User: What surface does this nanobody cover on its target, a MarR family transcriptional regulator from Nonomuraea?

Target: MNKPIGYWLKRLDMLLEESMTRTLAEHGVSRREWQALNVLATPGEDPQDMLAPFPGVGDAVEALAAKGWAEGDHLTDEGKRAQARIAERVGHFRRRAVDGVTAKEYQATVAVLRRMATNLETA

Starting nanobody: EVQLVESGGGLVQAGESLRLSCAASGSLFGILGVGWYRQPPGKQREGVAAIFSNGRTIYAESVKGRFAISKANAKNTVYLQMNSLRPEDTAVYYCKVLDEFGAYWGQGTQVTVSS

Predicted structure:
Amino acid sequence: MNKPIGYWLKRLDMLLEESMTRTLAEHGVSRREWQALNVLATPGEDPQDMLAPFPGVGDAVEALAAKGWAEGDHLTDEGKRAQARIAERVGHFRRRAVDGVTAKEYQATVAVLRRMATNLETA
Amino acid sequence: EVQLVESGGGLVQAGESLRLSCAASGSLFGILGVGWYRQPPGKQREGVAAIFSNGRTIYAESVKGRFAISKANAKNTVYLQMNSLRPEDTAVYYCKVLDEFGAYWGQGTQVTVSS
Repeated sequence: MNKPIGYWLKRLDMLLEESMTRTLAEHGVSRREWQALNVLATPGEDPQDMLAPFPGVGDAVEALAAKGWAEGDHLTDEGKRAQARIAERVGHFRRRAVDGVTAKEYQATVAVLRRMATNLETA
Repeated sequence: EVQLVESGGGLVQAGESLRLSCAASGSLFGILGVGWYRQPPGKQREGVAAIFSNGRTIYAESVKGRFAISKANAKNTVYLQMNSLRPEDTAVYYCKVLDEFGAYWGQGTQVTVSS
């Protein structure tokens, strides 16, 4: 039985969110903590500015500091190592998600989805 | 993987304008923010402007009123309009994208402003 495009859009979105959350939970971090960790890895960026639309940014930064991964506006050496370990696991998840999907297939899929969204926004 | 395509750099005279663009592809999650950074000759990379997922923008003080960052719907493309360019704006300009997977940098595009 073939499922319509809307089914697959919802299912893929759910699986991507669940897989990302599970991957991060294996390292004891929340989604917000991971985002803050990545902001702090770039000098001159402030998590409160970069993540301003989202709740819990202050708590996330405090949690990173409590883990010994952040001090003030930067990562400690342990924080840098943790970021690298988690990034590898996230990269593995990304590669698995697109296994068997060529670059042309991926680009075509995104183009189709973008076009359909544009049609609905302008109708 | 995430790929960033930067364009629009070049050589211009002081007072002229340039428009840089940055297109991101390959992201599995929505882009949280896009920033433009620049590295002047012999100096460290510095922030220029950023736009966040909610449309909020920030600018370095040295470019306020001259540069404008914006985004195009549906394309994950961000533009930096640079007006009233000065010789001190000469730098390699980099696009940085933050998404749920991490931070990604473009290869950079040269902007040279002659007096």

Reply: It covers a mostly helical surface, with a hydrophobic patch around target Leu16, Met20 and Phe93, the basic Arg31 and Arg94, and an acidic stretch carrying Glu45 and Asp49. All structures and binding outcomes here are predictions from a modelled interface, not measurements.

User: What happens on changing binder phenylalanine 52 to leucine and phenylalanine 101 to valine?

Reply: The pair is predicted to be tolerated, without gain, so the starting design stays. In CDR2, Leu52 keeps target Met50 but loses Asp49. In CDR3, Val101 keeps target Arg94 and trades Val90 and Phe93 for Met20 and a backbone hydrogen bond to Trp34, which may offset the losses.

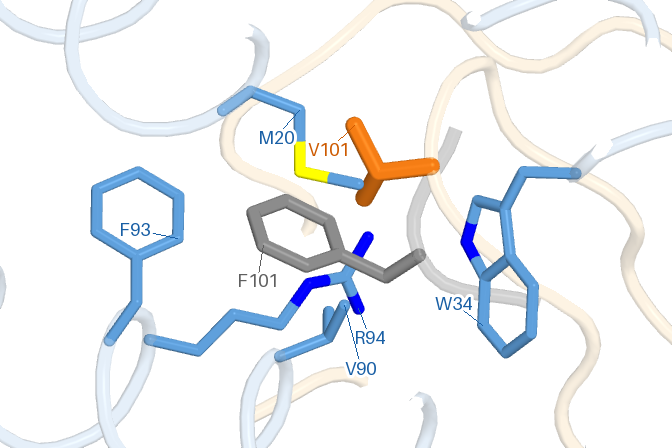
Phenylalanine 101 (gray) to valine (orange), with target Met20, Trp34, Val90, Phe93 and Arg94 in blue. The close-ups each come from a single predicted structure, whose polar contacts are dashed; only those that persist from model to model count as bonds in the text.

User: And phenylalanine 101 to arginine with glycine 102 to serine?

Reply: This mutant is a poorer predicted binder. Phe101 lay against target Val90, Phe93 and Arg94, while Gly102 grazed Asn38. The mutant cannot be placed reliably, but arginine plausibly suits neither hydrophobic neighbors nor another arginine.

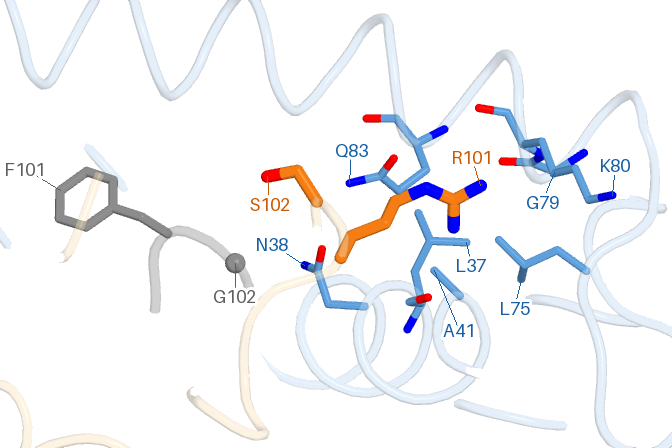
Phenylalanine 101 to arginine and glycine 102 to serine, overlaid on the earlier pose, with target Leu37, Asn38 and Gln83.

User: What about phenylalanine 29 to aspartate, in CDR1?

Reply: It is predicted to diminish binding. The ring rested on target Leu16, Glu17, Met20 and Phe93. The new arrangement is uncertain, though aspartate would remove hydrophobic bulk and bring negative charge near Glu17.

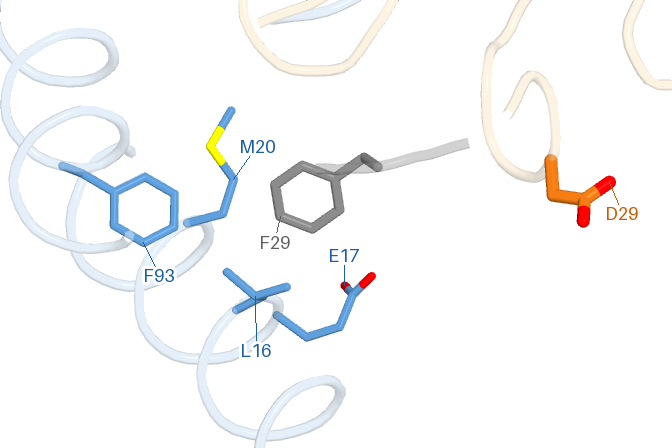
Phenylalanine 29 to aspartate, overlaid on the earlier pose, with target Leu16, Glu17, Met20 and Phe93.

User: Phenylalanine 52 to methionine with aspartate 99 to asparagine?

Reply: That underperforms in silico, with no dependable structure. Phe52 contacted target Asp49 and Met50, and Asp99 in CDR3 formed a salt bridge with target Arg94. Neutral asparagine cannot keep that bridge, although either change could be responsible.

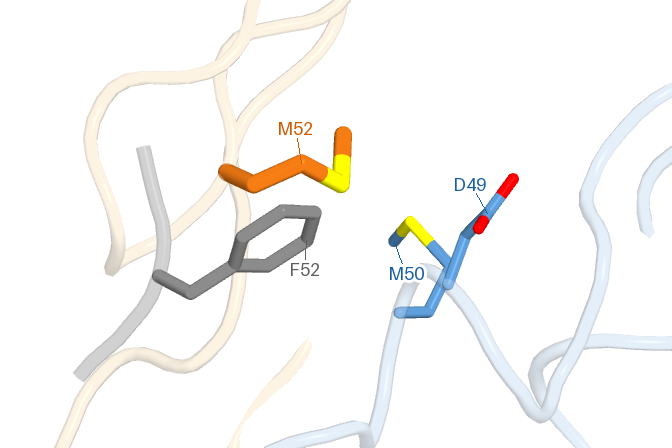
Phenylalanine 52 to methionine, with target Asp49 and Met50.

User: How about leucine 32 to isoleucine and leucine 98 to methionine?

Reply: This is a better predicted binder and becomes the best design so far. In CDR1, residue 32 keeps target Phe54 and exchanges Gln35 for Leu51. In CDR3, Leu98 only skimmed the target, whereas Met98 settles against its Val39. The reshaped hydrophobic side chains may fit more closely, but their effects cannot be separated.

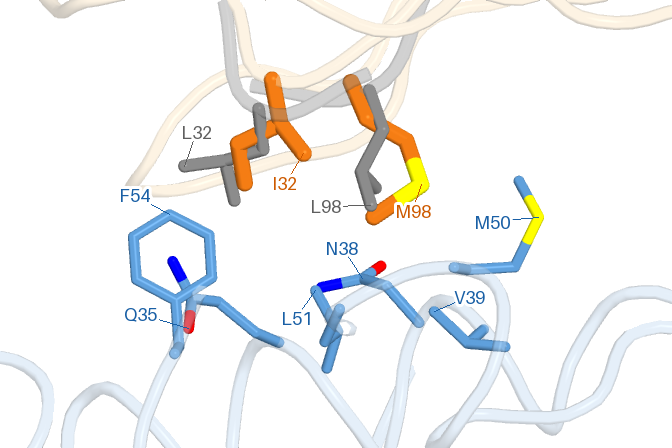
Leucine 32 to isoleucine and leucine 98 to methionine, with target Gln35, Val39, Leu51 and Phe54.

User: From there, what does phenylalanine 29 to tyrosine do?

Reply: It is predicted to be damaging. Phe29 here touches target Leu16, Met20, Phe93 and Arg94; tyrosine keeps only Leu16 and adds a hydrogen bond to Glu17. That bond apparently fails to repay the lost packing.

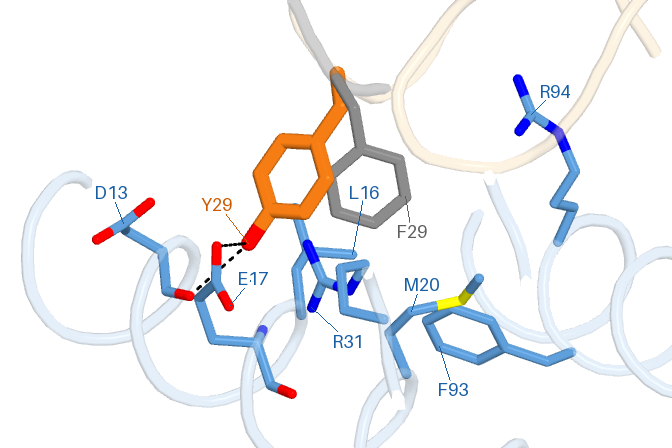
Phenylalanine 29 to tyrosine, with target Leu16, Glu17, Met20 and Phe93.

User: And phenylalanine 29 to tyrosine alongside tyrosine 104 to asparagine?

Reply: The mutant is a poorer predicted binder than the best design so far. Its placement is unresolved. Besides altering the Phe29 contacts, it removes a CDR3 ring that leaned on and hydrogen-bonded to target Arg94, which the shorter asparagine may not reach.

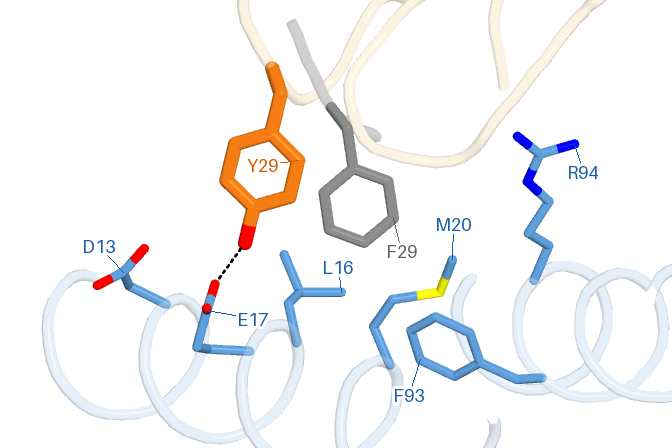
Phenylalanine 29 to tyrosine, with target Leu16, Met20, Phe93 and Arg94.

User: What of lysine 96 to arginine with phenylalanine 101 to valine?

Reply: Together they are predicted to diminish binding. Arg96 in CDR3 preserves lysine's links to target Thr42 and Glu45 and adds a hydrogen bond to the Asn38 backbone. Phe101 now lies against target Met20, Leu24 and Arg31; valine loses Leu24 and Arg31 and gains Val90. Binder Arg56 also lets go of target Asp49, and binder Tyr37 of target Thr42, so the cost may be spread widely.

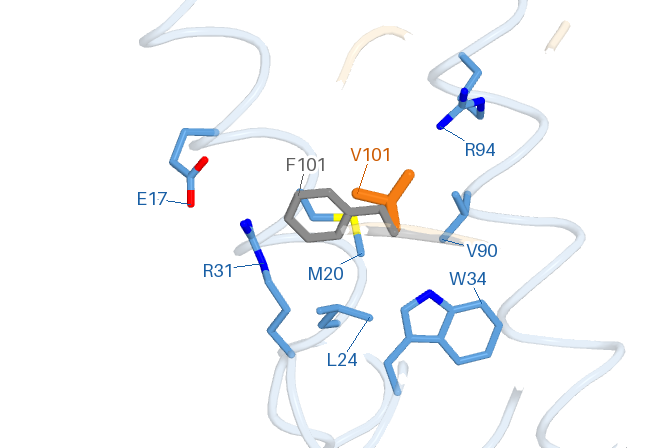
Phenylalanine 101 to valine, with target Met20, Leu24, Arg31 and Val90.

User: Isoleucine 32 to leucine plus methionine 98 to phenylalanine?

Reply: This is a far poorer predicted binder, lacking a trustworthy pose. Ile32 sat against target Leu51 and Phe54, and Met98 against target Val39. Since the starting design accommodated Leu32, crowding by the rigid ring at 98 is a reasonable but unproven explanation.

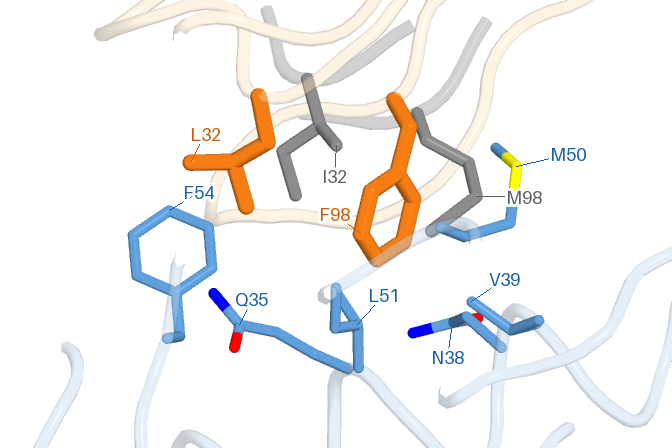
Methionine 98 to phenylalanine and isoleucine 32 to leucine, with target Val39, Leu51 and Phe54.

User: How does phenylalanine 29 to tyrosine fare with glycine 102 to arginine?

Reply: It underperforms severely in silico. Gly102 lay just within reach of target Trp34, Asn38 and Arg94. No reliable structure emerges, but a long, positive side chain may fit badly there, compounding the disturbance of Phe29's hydrophobic contacts.

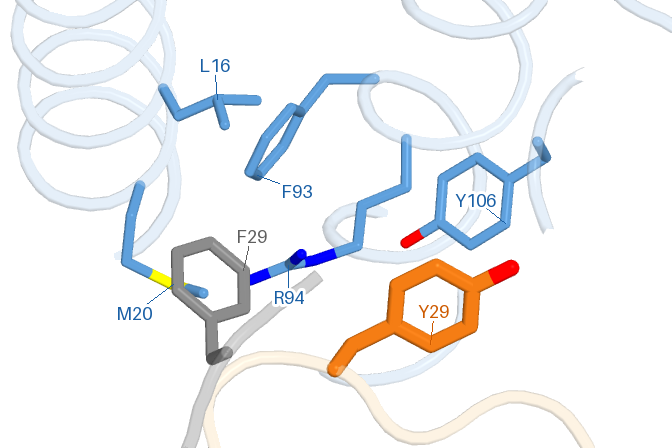
Phenylalanine 29 to tyrosine, with target Leu16, Met20, Phe93 and Tyr106.

User: And leucine 28 to isoleucine with glutamate 100 to asparagine?

Reply: The combination is predicted to be damaging. Leu28 in CDR1 met target Arg94 and Val98, while Glu100 in CDR3 made a salt bridge with target Arg31. The new contacts are unclear; losing that charge pair is one possible cause.

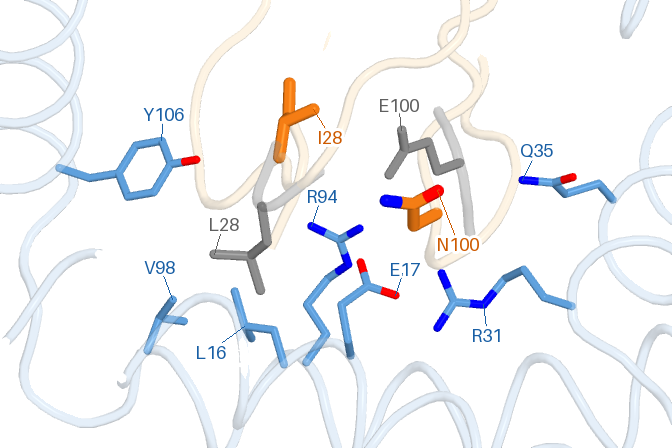
Leucine 28 to isoleucine and glutamate 100 to asparagine, with target Arg31, Gln35, Arg94 and Val98.

User: What about asparagine 54 to aspartate?

Reply: It is predicted to boost binding and joins the best design so far. Either side chain at this CDR2 position merely brushes target Pro53, so the contacts do not explain the gain.

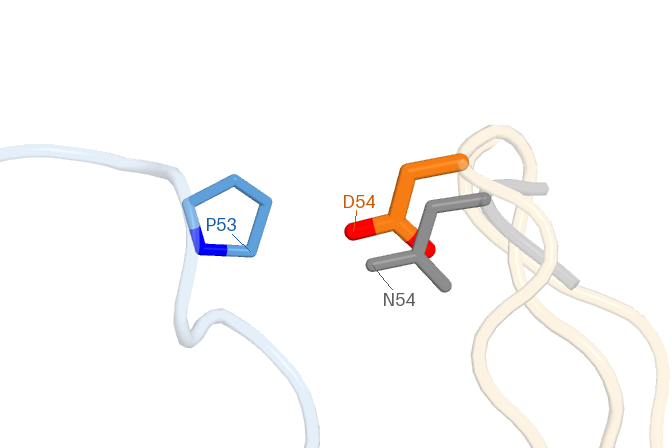
Asparagine 54 to aspartate, with target Pro53.

User: Isoleucine 32 to leucine together with isoleucine 58 to leucine?

Reply: That mutant underperforms in silico. Residue 32 meets target Phe54 either way, and residue 58 in CDR2 shifts a faint contact from target Met50 to Asp49. Binder Ala74 even gains a backbone hydrogen bond to target Arg114, leaving the decline unexplained.

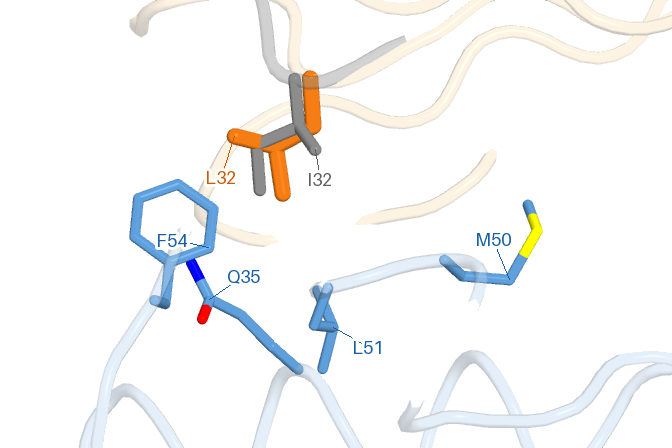
Isoleucine 32 to leucine, with target Gln35, Met50, Leu51 and Phe54.

User: What does leucine 28 to phenylalanine do?

Reply: It gives a poorer predicted binder. The ring keeps target Leu16 and Val98 and adds Arg94, Ala97 and Tyr106. However, binder Ser27 loses its backbone hydrogen bond to Tyr106, and binder Phe29 loses target Phe93, suggesting that the extra bulk displaces its neighbors.

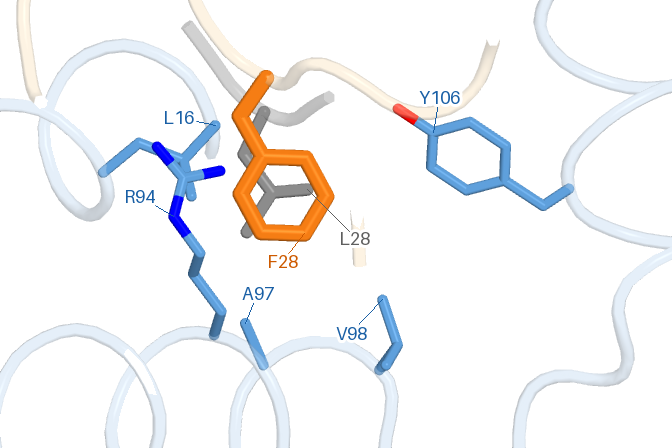
Leucine 28 to phenylalanine, with target Leu16, Arg94, Ala97, Val98 and Tyr106.

User: And phenylalanine 29 to tyrosine with phenylalanine 101 to leucine?

Reply: This is predicted to diminish binding sharply. Both original rings touched target Met20, with Phe101 also against target Glu17, Leu24 and Arg31. The mutant's position is uncertain, but altering both may undermine their shared hydrophobic patch.

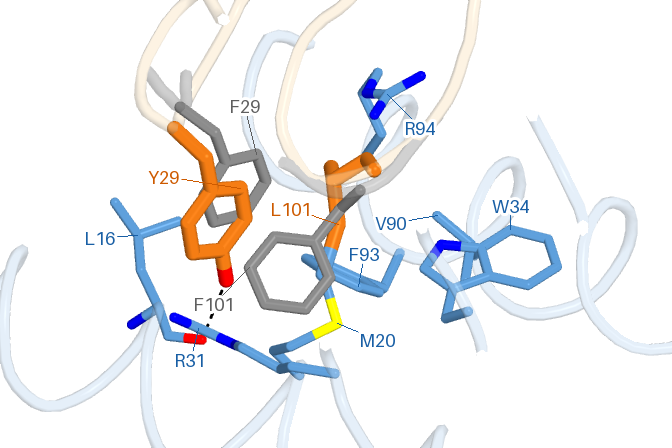
Phenylalanine 101 to leucine and phenylalanine 29 to tyrosine, with target Leu16, Met20, Arg31 and Phe93.

User: How about glycine 33 to tyrosine with isoleucine 58 to lysine?

Reply: The pair is predicted to be highly advantageous, and both changes are kept. Gly33 in CDR1 had no lasting contact, whereas Tyr33 lies against target Glu45 and Met50 and hydrogen-bonds to Glu45. Lys58 replaces a glancing contact with Met50 by a salt bridge to target Asp49. Binder Glu1 also gains target Arg95, and binder Met98 target Asn38. Both changes seem to complement the acidic stretch, though neither is tested alone.

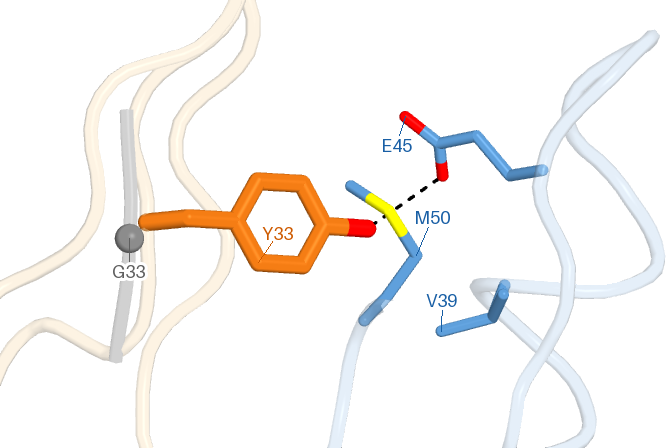
Glycine 33 to tyrosine, with target Val39, Glu45 and Met50.

User: Which design comes out best overall?

Reply: The one carrying Ile32, Tyr33, Asp54, Lys58 and Met98, a far better predicted binder than the start, with a confidently modelled interface.

Its sequence: EVQLVESGGGLVQAGESLRLSCAASGSLFGIIYVGWYRQPPGKQREGVAAIFSDGRTKYAESVKGRFAISKANAKNTVYLQMNSLRPEDTAVYYCKVMDEFGAYWGQGTQVTVSS

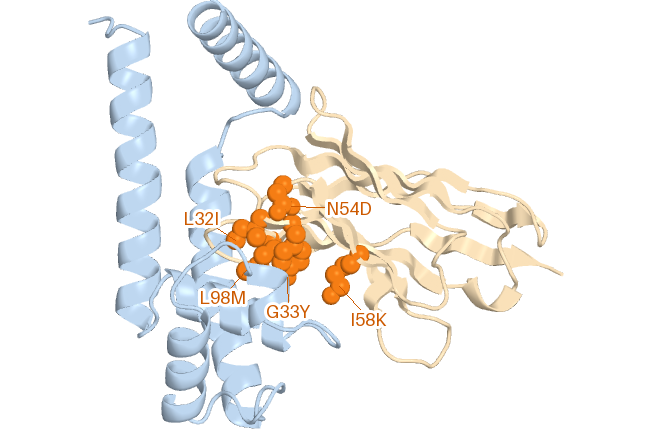
The whole final complex, with the target pale blue, the binder pale orange and the side chains that differ from the start as orange spheres.

User: So what does this target want from a binder?

Reply: On the hydrophobic patch around target Leu16 and Met20, the predictions favor binder Leu28, Phe29 and Phe101. The case for Phe101 is less direct, since it never changes alone and valine is tolerated in one pairing. They also favor aliphatic side chains, Ile32 and Met98, against target Phe54 and Val39.

Polar regions appear to want matching partners: binder Tyr33, Tyr37 and Lys96 at target Glu45, binder Arg56 and Lys58 at target Asp49, and binder Asp99 and Tyr104 at target Arg94. Binder Asp54 is favored for no evident structural reason.

The predictions disfavor aspartate or tyrosine at binder position 29 and phenylalanine at 28. From paired changes only, they also caution against a ring at 98, arginine at 101 or 102, and neutralizing Asp99 or Glu100. Added contacts seem most useful where they fill unused space and leave existing ones intact.